The starting design is a nanobody against a cyanobacterial TfoX/Sxy family protein.

Target: MDPEKVRFRDEMVRCLNQVAPVTARGMFGGYGLYCEGVMFALIAYNTLYFKVDDGNRQDYIDAGMGPFVYEGKGKPIQMSYYQLPETVLNEVPLLAEWVEKSHAAGRRAKQGKKGKRQKAKGRKQIQD

Starting nanobody: EVQLVESGGGLVQAGGSLRLSCVASGIDVSKATLAWYRQPPGNERDWVATITRRWRFSADSVKGRFTVSRDNAKNTLYLQMNSLEPEDTATYYCWDVKHNIWGQGTLVTVSS

Residues are numbered sequentially along each chain, not by an antibody scheme. The binder's Ala35, Tyr37, Trp47, Thr50, Trp95 and Val97 gather around target Pro93, while Thr33 and Tyr37 hydrogen bond to target Glu97 and Glu91, respectively. CDR2 covers the target's Gln18 to Pro21 stretch, and its Arg54 forms a salt bridge with target Glu36.

All structures and effects described here come from computation, with no experimental measurement. Each candidate is built on and compared with the reference, the best design so far.

## Candidate 1

The pair p.Phe57Trp/p.Trp95Gly is expected to hurt. In the reference, CDR2's Phe57 rests on target Gln18, Val19 and Ala96, and CDR3's Trp95 on Pro93. The candidate cannot be placed reliably, so extra bulk at 57 and the missing ring at 95 both remain suspects.

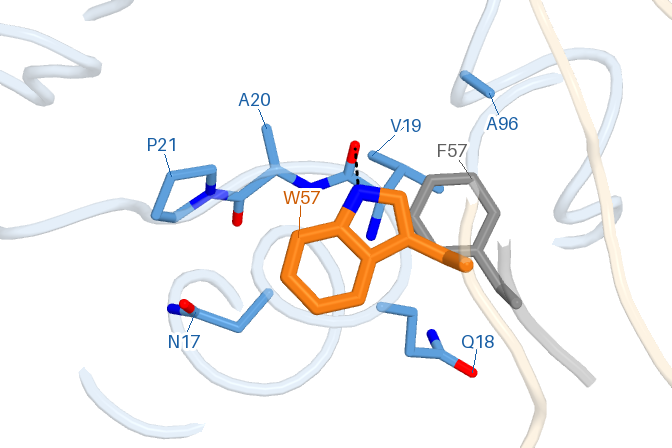
Binder p.Phe57Trp near target Gln18, Val19 and Ala96, with the old side chain gray, the new one orange and target residues blue. Dashes in these pictures mark polar contacts in a single prediction; the discussion ignores those that don't recur across predictions.

## Candidate 2

On its own, p.Phe57Tyr is predicted to be harmless, with no real gain. The ring leaves target Ala96 and spreads along Asn17 to Pro21, while binder Thr52 and the Arg54 backbone gain hydrogen bonds to target Glu100. These added contacts bring no advantage, and the reference stays.

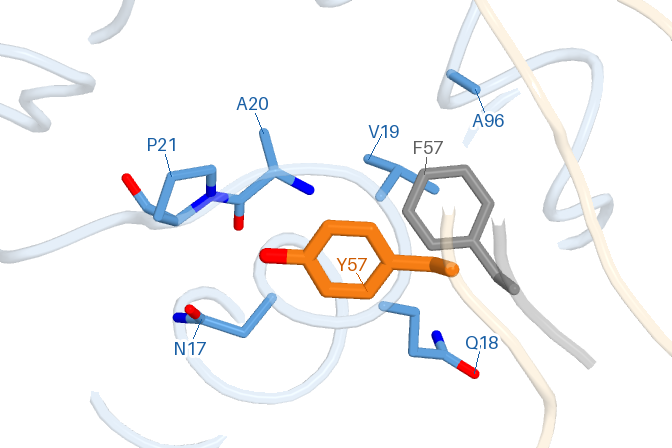
Binder p.Phe57Tyr beside target Asn17 to Pro21 and Ala96.

## Candidate 3

The mutation p.Phe57Ile is expected to help greatly. Isoleucine keeps only target Val19 among the ring's partners, and binder Trp55 lets go of Pro21. However, binder Thr33 now packs on target Glu97, and Thr52 packs on Ala96 and hydrogen bonds to Glu100. A compact, branched side chain may let the loop seat better than a ring does. This becomes the reference.

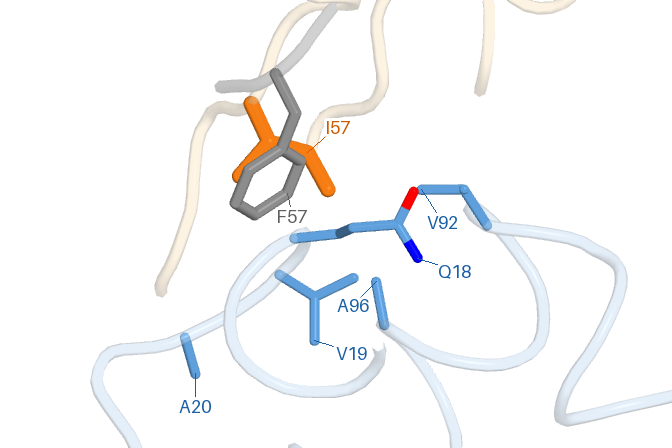
Binder p.Phe57Ile near target Val19, Val92 and Ala96.

## Candidate 4

Together, p.Trp55Arg/p.Lys98Thr are predicted to be helpful. In CDR2, Trp55 lies against target Ala20, Val99 and Glu100; arginine instead lies on Val19 and Ala20 and hydrogen bonds to the Asn17 backbone. In CDR3, threonine packs on and hydrogen bonds to target Glu97, where lysine has no stable partner.

Binder Arg54 gains a salt bridge to target Glu100, replacing hydrogen bonds from Thr52 and the Arg53 backbone, although Arg53 now approaches the like-charged target Arg107. The credit cannot be divided, and both mutations carry forward.

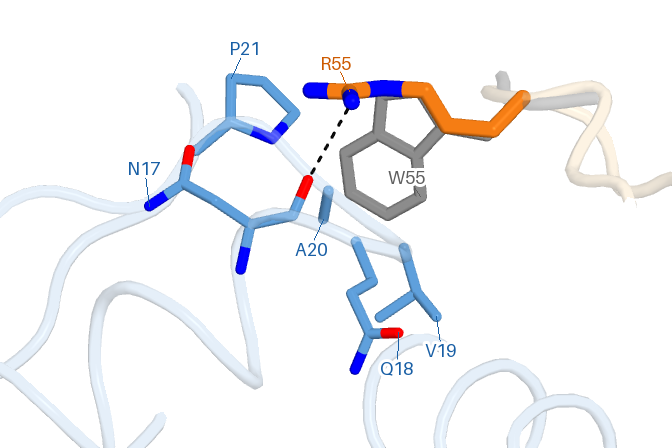
Binder p.Trp55Arg near target Asn17 to Pro21, with the old binder laid onto the new pose.

## Candidate 5

Combining p.Ile57Met/p.Val97His is expected to hurt badly. In the reference, Ile57 touches target Val19 and Val92, and CDR3's Val97 fits against Pro93, Leu94 and Glu97. No dependable pose emerges. Either longer side chain could disturb a close fit.

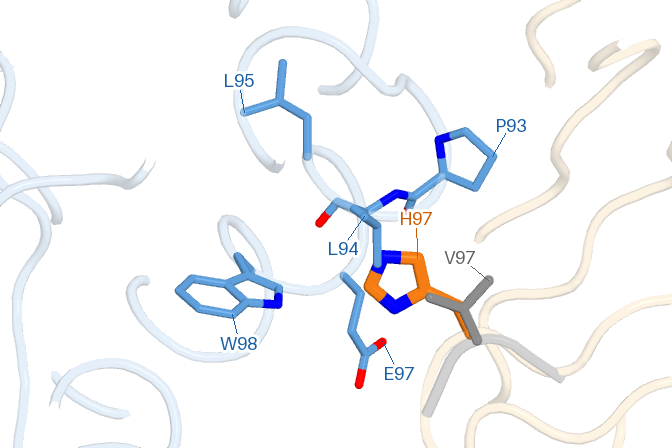
Binder p.Val97His near target Pro93, Leu94 and Glu97, with the variant laid onto the earlier pose.

## Candidate 6

The CDR2 pair p.Arg54Gly/p.Ile57Lys is predicted to be very harmful. Glycine gives up all of Arg54's contacts, including salt bridges to target Glu36 and Glu100 and a hydrogen bond to His103. Lysine keeps target Val92 but trades Val19 for Gln18, bringing charge to a largely nonpolar patch. Either change could explain the loss.

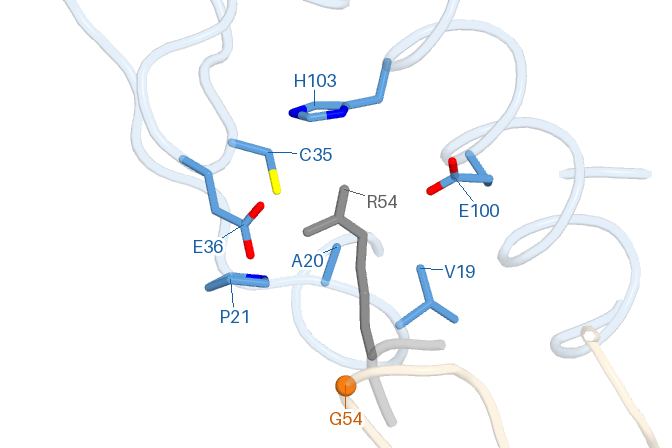
Binder p.Arg54Gly near target Glu36, Glu100 and His103.

## Candidate 7

With p.Thr33Met/p.Thr98Arg, the change is expected to hurt considerably. Both threonines, in CDR1 and CDR3, hydrogen bond to target Glu97. Methionine only packs there and on Ala96, while arginine forms a salt bridge to Glu97. The new charge pair does not rescue the candidate, perhaps because short polar groups fit this glutamate better.

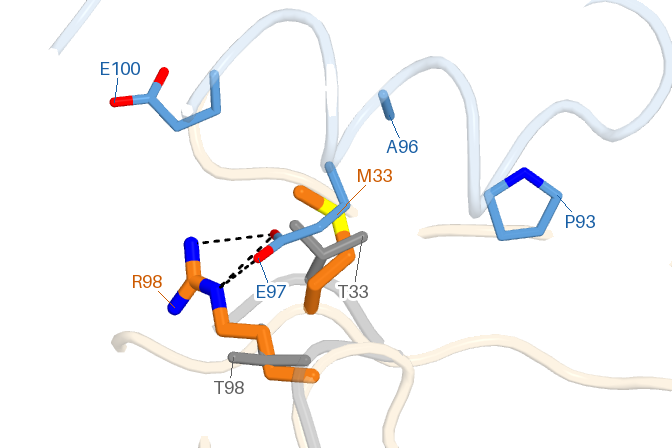
Binder p.Thr33Met/p.Thr98Arg near target Ala96 and Glu97.

## Candidate 8

The smaller change p.Thr98Ser is predicted to be harmless. Serine still packs against target Glu97 but lacks threonine's hydrogen bond, suggesting that this bond is dispensable when the residue stays small and polar. The reference keeps Thr98.

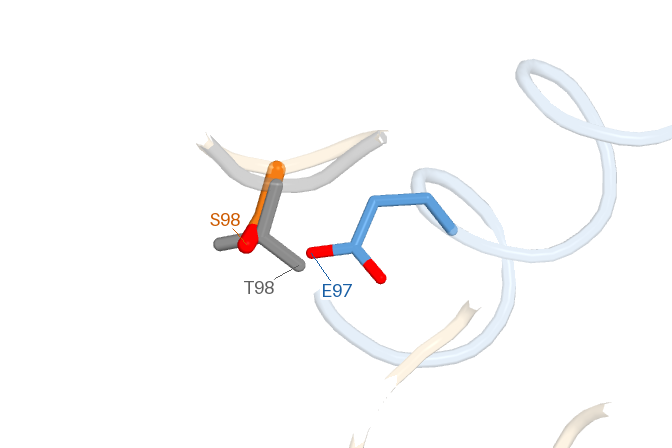
Binder p.Thr98Ser beside target Glu97.

## Candidate 9

A very harmful effect is predicted for p.Thr33Pro/p.Val97Gln. The binder moves away from target Pro93 and Glu97 into a different pose. Glutamine meets target Phe68 and Val69, hydrogen bonding to the latter's backbone, while proline only grazes Val69. Losing a hydroxyl at 33 or a nonpolar contact at 97 may destabilize the original arrangement.

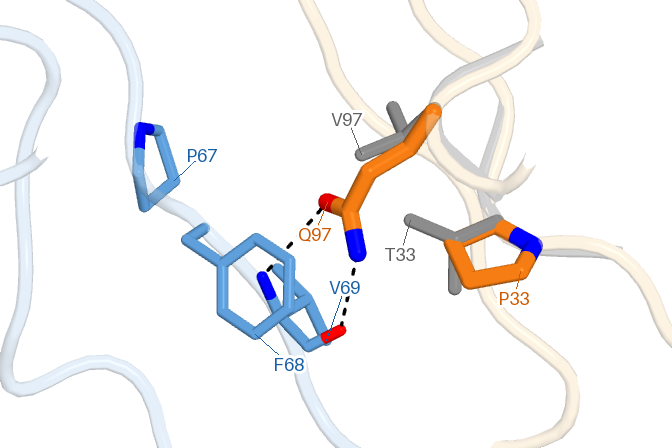
Binder p.Thr33Pro/p.Val97Gln near target Pro67, Phe68 and Val69, with the old binder laid onto the new pose.

## Candidate 10

The pair p.Ala32Ser/p.Arg53Lys is expected to help. CDR1 position 32 has no lasting target contact before or after. In CDR2, lysine remains near target Arg107, as arginine is, but adds a salt bridge to Glu100. That bridge is a plausible explanation, though an indirect effect of serine cannot be excluded. Both enter the reference.

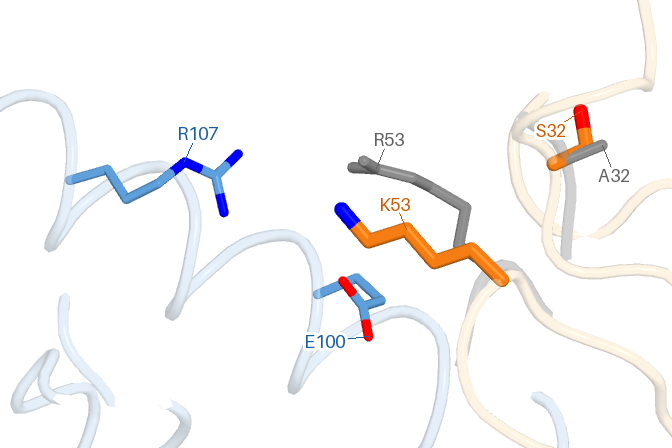
Binder p.Ala32Ser/p.Arg53Lys with target Glu100 and Arg107.

## Candidate 11

Introducing p.Ala35Ile/p.Thr98Arg is predicted to be severely harmful, and no trustworthy pose results. In the reference, CDR1's Ala35 sits against target Pro93 and Thr98 bonds to Glu97. Both replacements are larger and could crowd the interface, but neither is tested alone.

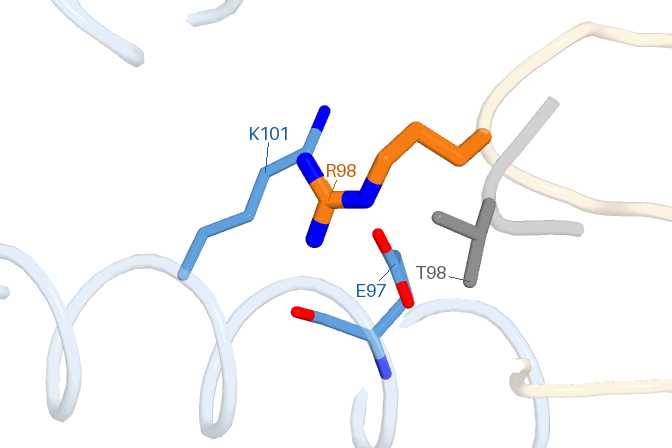
Binder p.Thr98Arg near target Glu97 and Lys101, with the variant laid onto the earlier pose.

## Candidate 12

In CDR2, p.Thr52Ser/p.Arg55Lys is expected to make little difference. Position 52 exchanges a glancing contact with target Ala96 for one with Val19. Lys55 loses target Ala20 but keeps Val19 and the Asn17 backbone bond, while binder Arg54 adds packing on Cys35 and His103. The main interactions survive, and the reference stands.

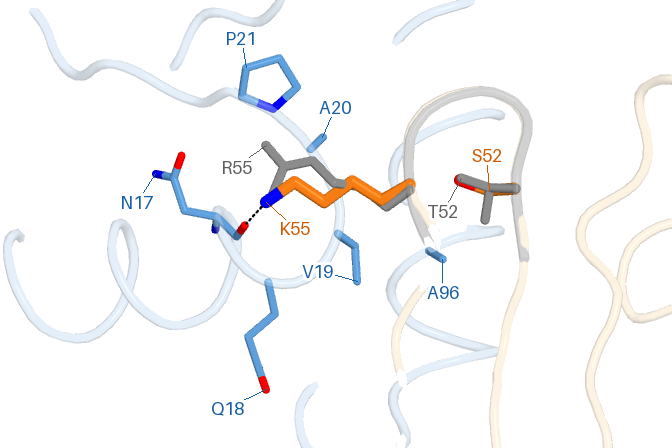
Binder p.Thr52Ser/p.Arg55Lys near target Asn17, Val19 and Ala96.

## Candidate 13

By itself, p.Thr98Ile is predicted to be harmful. Isoleucine packs on target Glu97 without hydrogen bonding. Binder Trp95 gains contact with target Pro93, but Lys53 loses its Glu100 bridge and Arg54 its His103 bond. Since serine is tolerated without the Glu97 bond, the likelier problem is a larger nonpolar group shifting the binder.

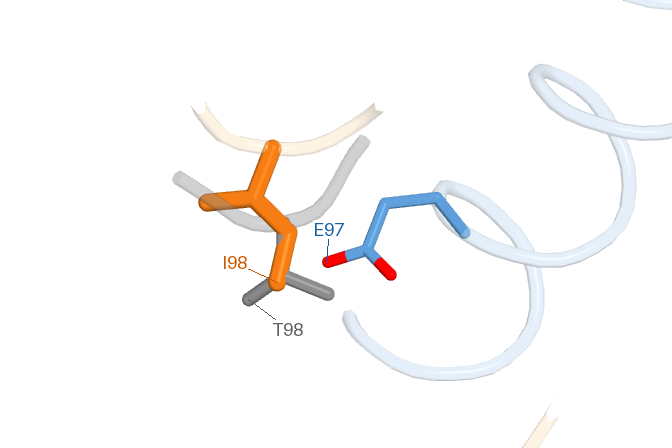
Binder p.Thr98Ile beside target Glu97.

## Candidate 14

The pair p.Thr52Asp/p.Lys53Val is expected to hurt greatly. Aspartate, like threonine, only brushes target Ala96. Valine loses lysine's salt bridge to target Glu100, and binder Arg54 stops packing on that glutamate. Making CDR2 less positive probably suits this acidic area poorly, even with one less charge near target Arg107.

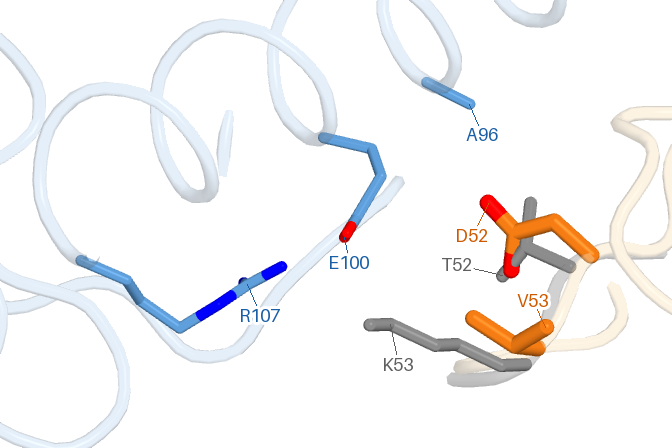
Binder p.Thr52Asp/p.Lys53Val near target Ala96, Glu100 and Arg107.

## Candidate 15

Trimming two side chains with p.Thr33Ala/p.Ile57Ala is predicted to be very harmful. Position 33 loses its packing on target Pro93 and its hydrogen bond to Glu97, which it now scarcely reaches. Ala57 skims target Gln18 and Val92, where isoleucine packs on Val19 and Val92. New contacts from binder Arg55 to target Pro21 and Trp95 to Pro93 apparently cannot compensate.

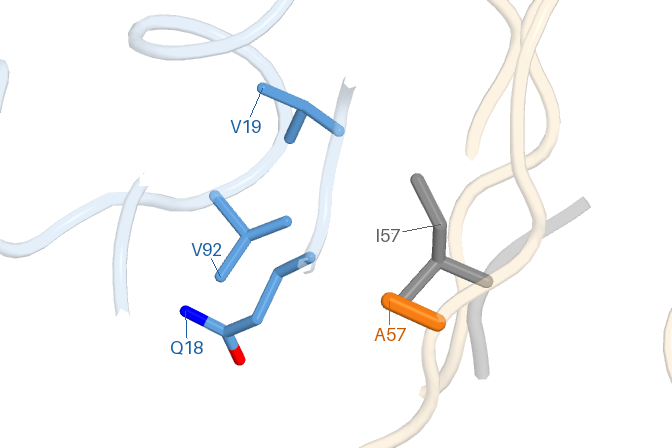
Binder p.Ile57Ala near target Gln18, Val19 and Val92.

## Candidate 16

Alone, p.Arg55Lys is predicted to be harmless. Lysine trades target Ala20 for Gln18 while preserving the Val19 packing and Asn17 backbone bond. Either long, basic side chain seems to serve, and Arg55 stays.

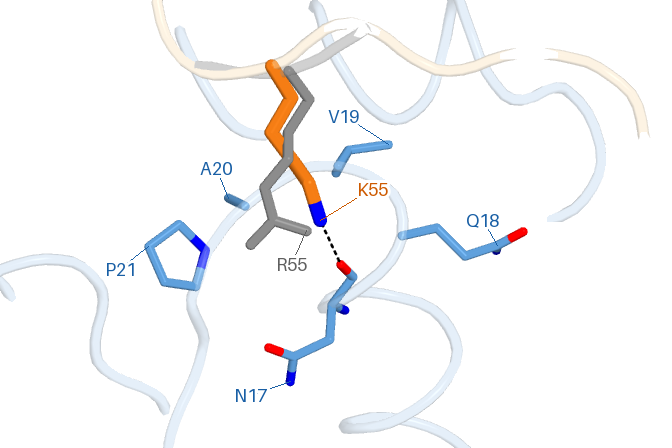
Binder p.Arg55Lys beside target Asn17 to Pro21.

## What this target wants

The best design is candidate 10, carrying p.Ala32Ser/p.Arg53Lys/p.Trp55Arg/p.Phe57Ile/p.Lys98Thr. It is predicted to be far better than the start, with a confidently modelled interface.

Final nanobody: EVQLVESGGGLVQAGGSLRLSCVASGIDVSKSTLAWYRQPPGNERDWVATITKRRRISADSVKGRFTVSRDNAKNTLYLQMNSLEPEDTATYYCWDVTHNIWGQGTLVTVSS

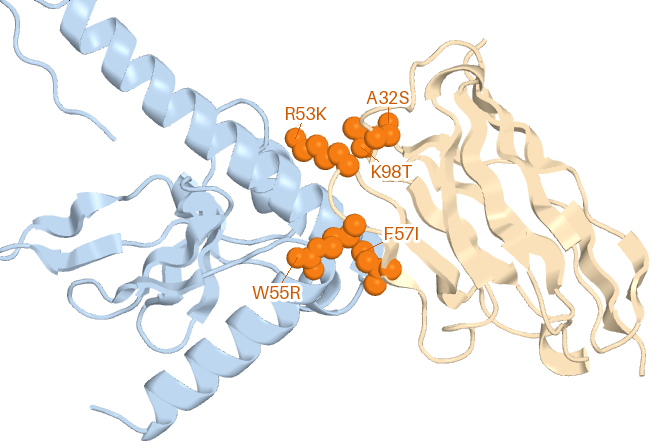
The final complex, with the target pale blue, the binder pale orange and side chains that differ from the start as orange spheres.

The predictions favor a close, mostly nonpolar fit around target Pro93 and its neighbors, supplied by binder Ala35, Tyr37, Trp47, Thr50, Trp95 and Val97. Against target Val19 and Val92, they favor isoleucine at binder position 57 over an aromatic ring, the clearest gain from a single mutation.

Around that core, they favor short polar residues facing target Glu97: threonine at binder position 33, and threonine or serine at 98. They also favor a basic CDR2, with Lys53 reaching target Glu100, Arg54 bridging Glu36 and Glu100, and arginine or lysine at 55 bonding to the Asn17 backbone.

The predictions argue against a bulky nonpolar residue at binder position 98. On the weaker evidence of paired mutations, they also discourage arginine there, enlarging Ala35 or Val97, replacing Thr33 or Ile57, stripping Trp95, and removing positive charge from 53 or 54.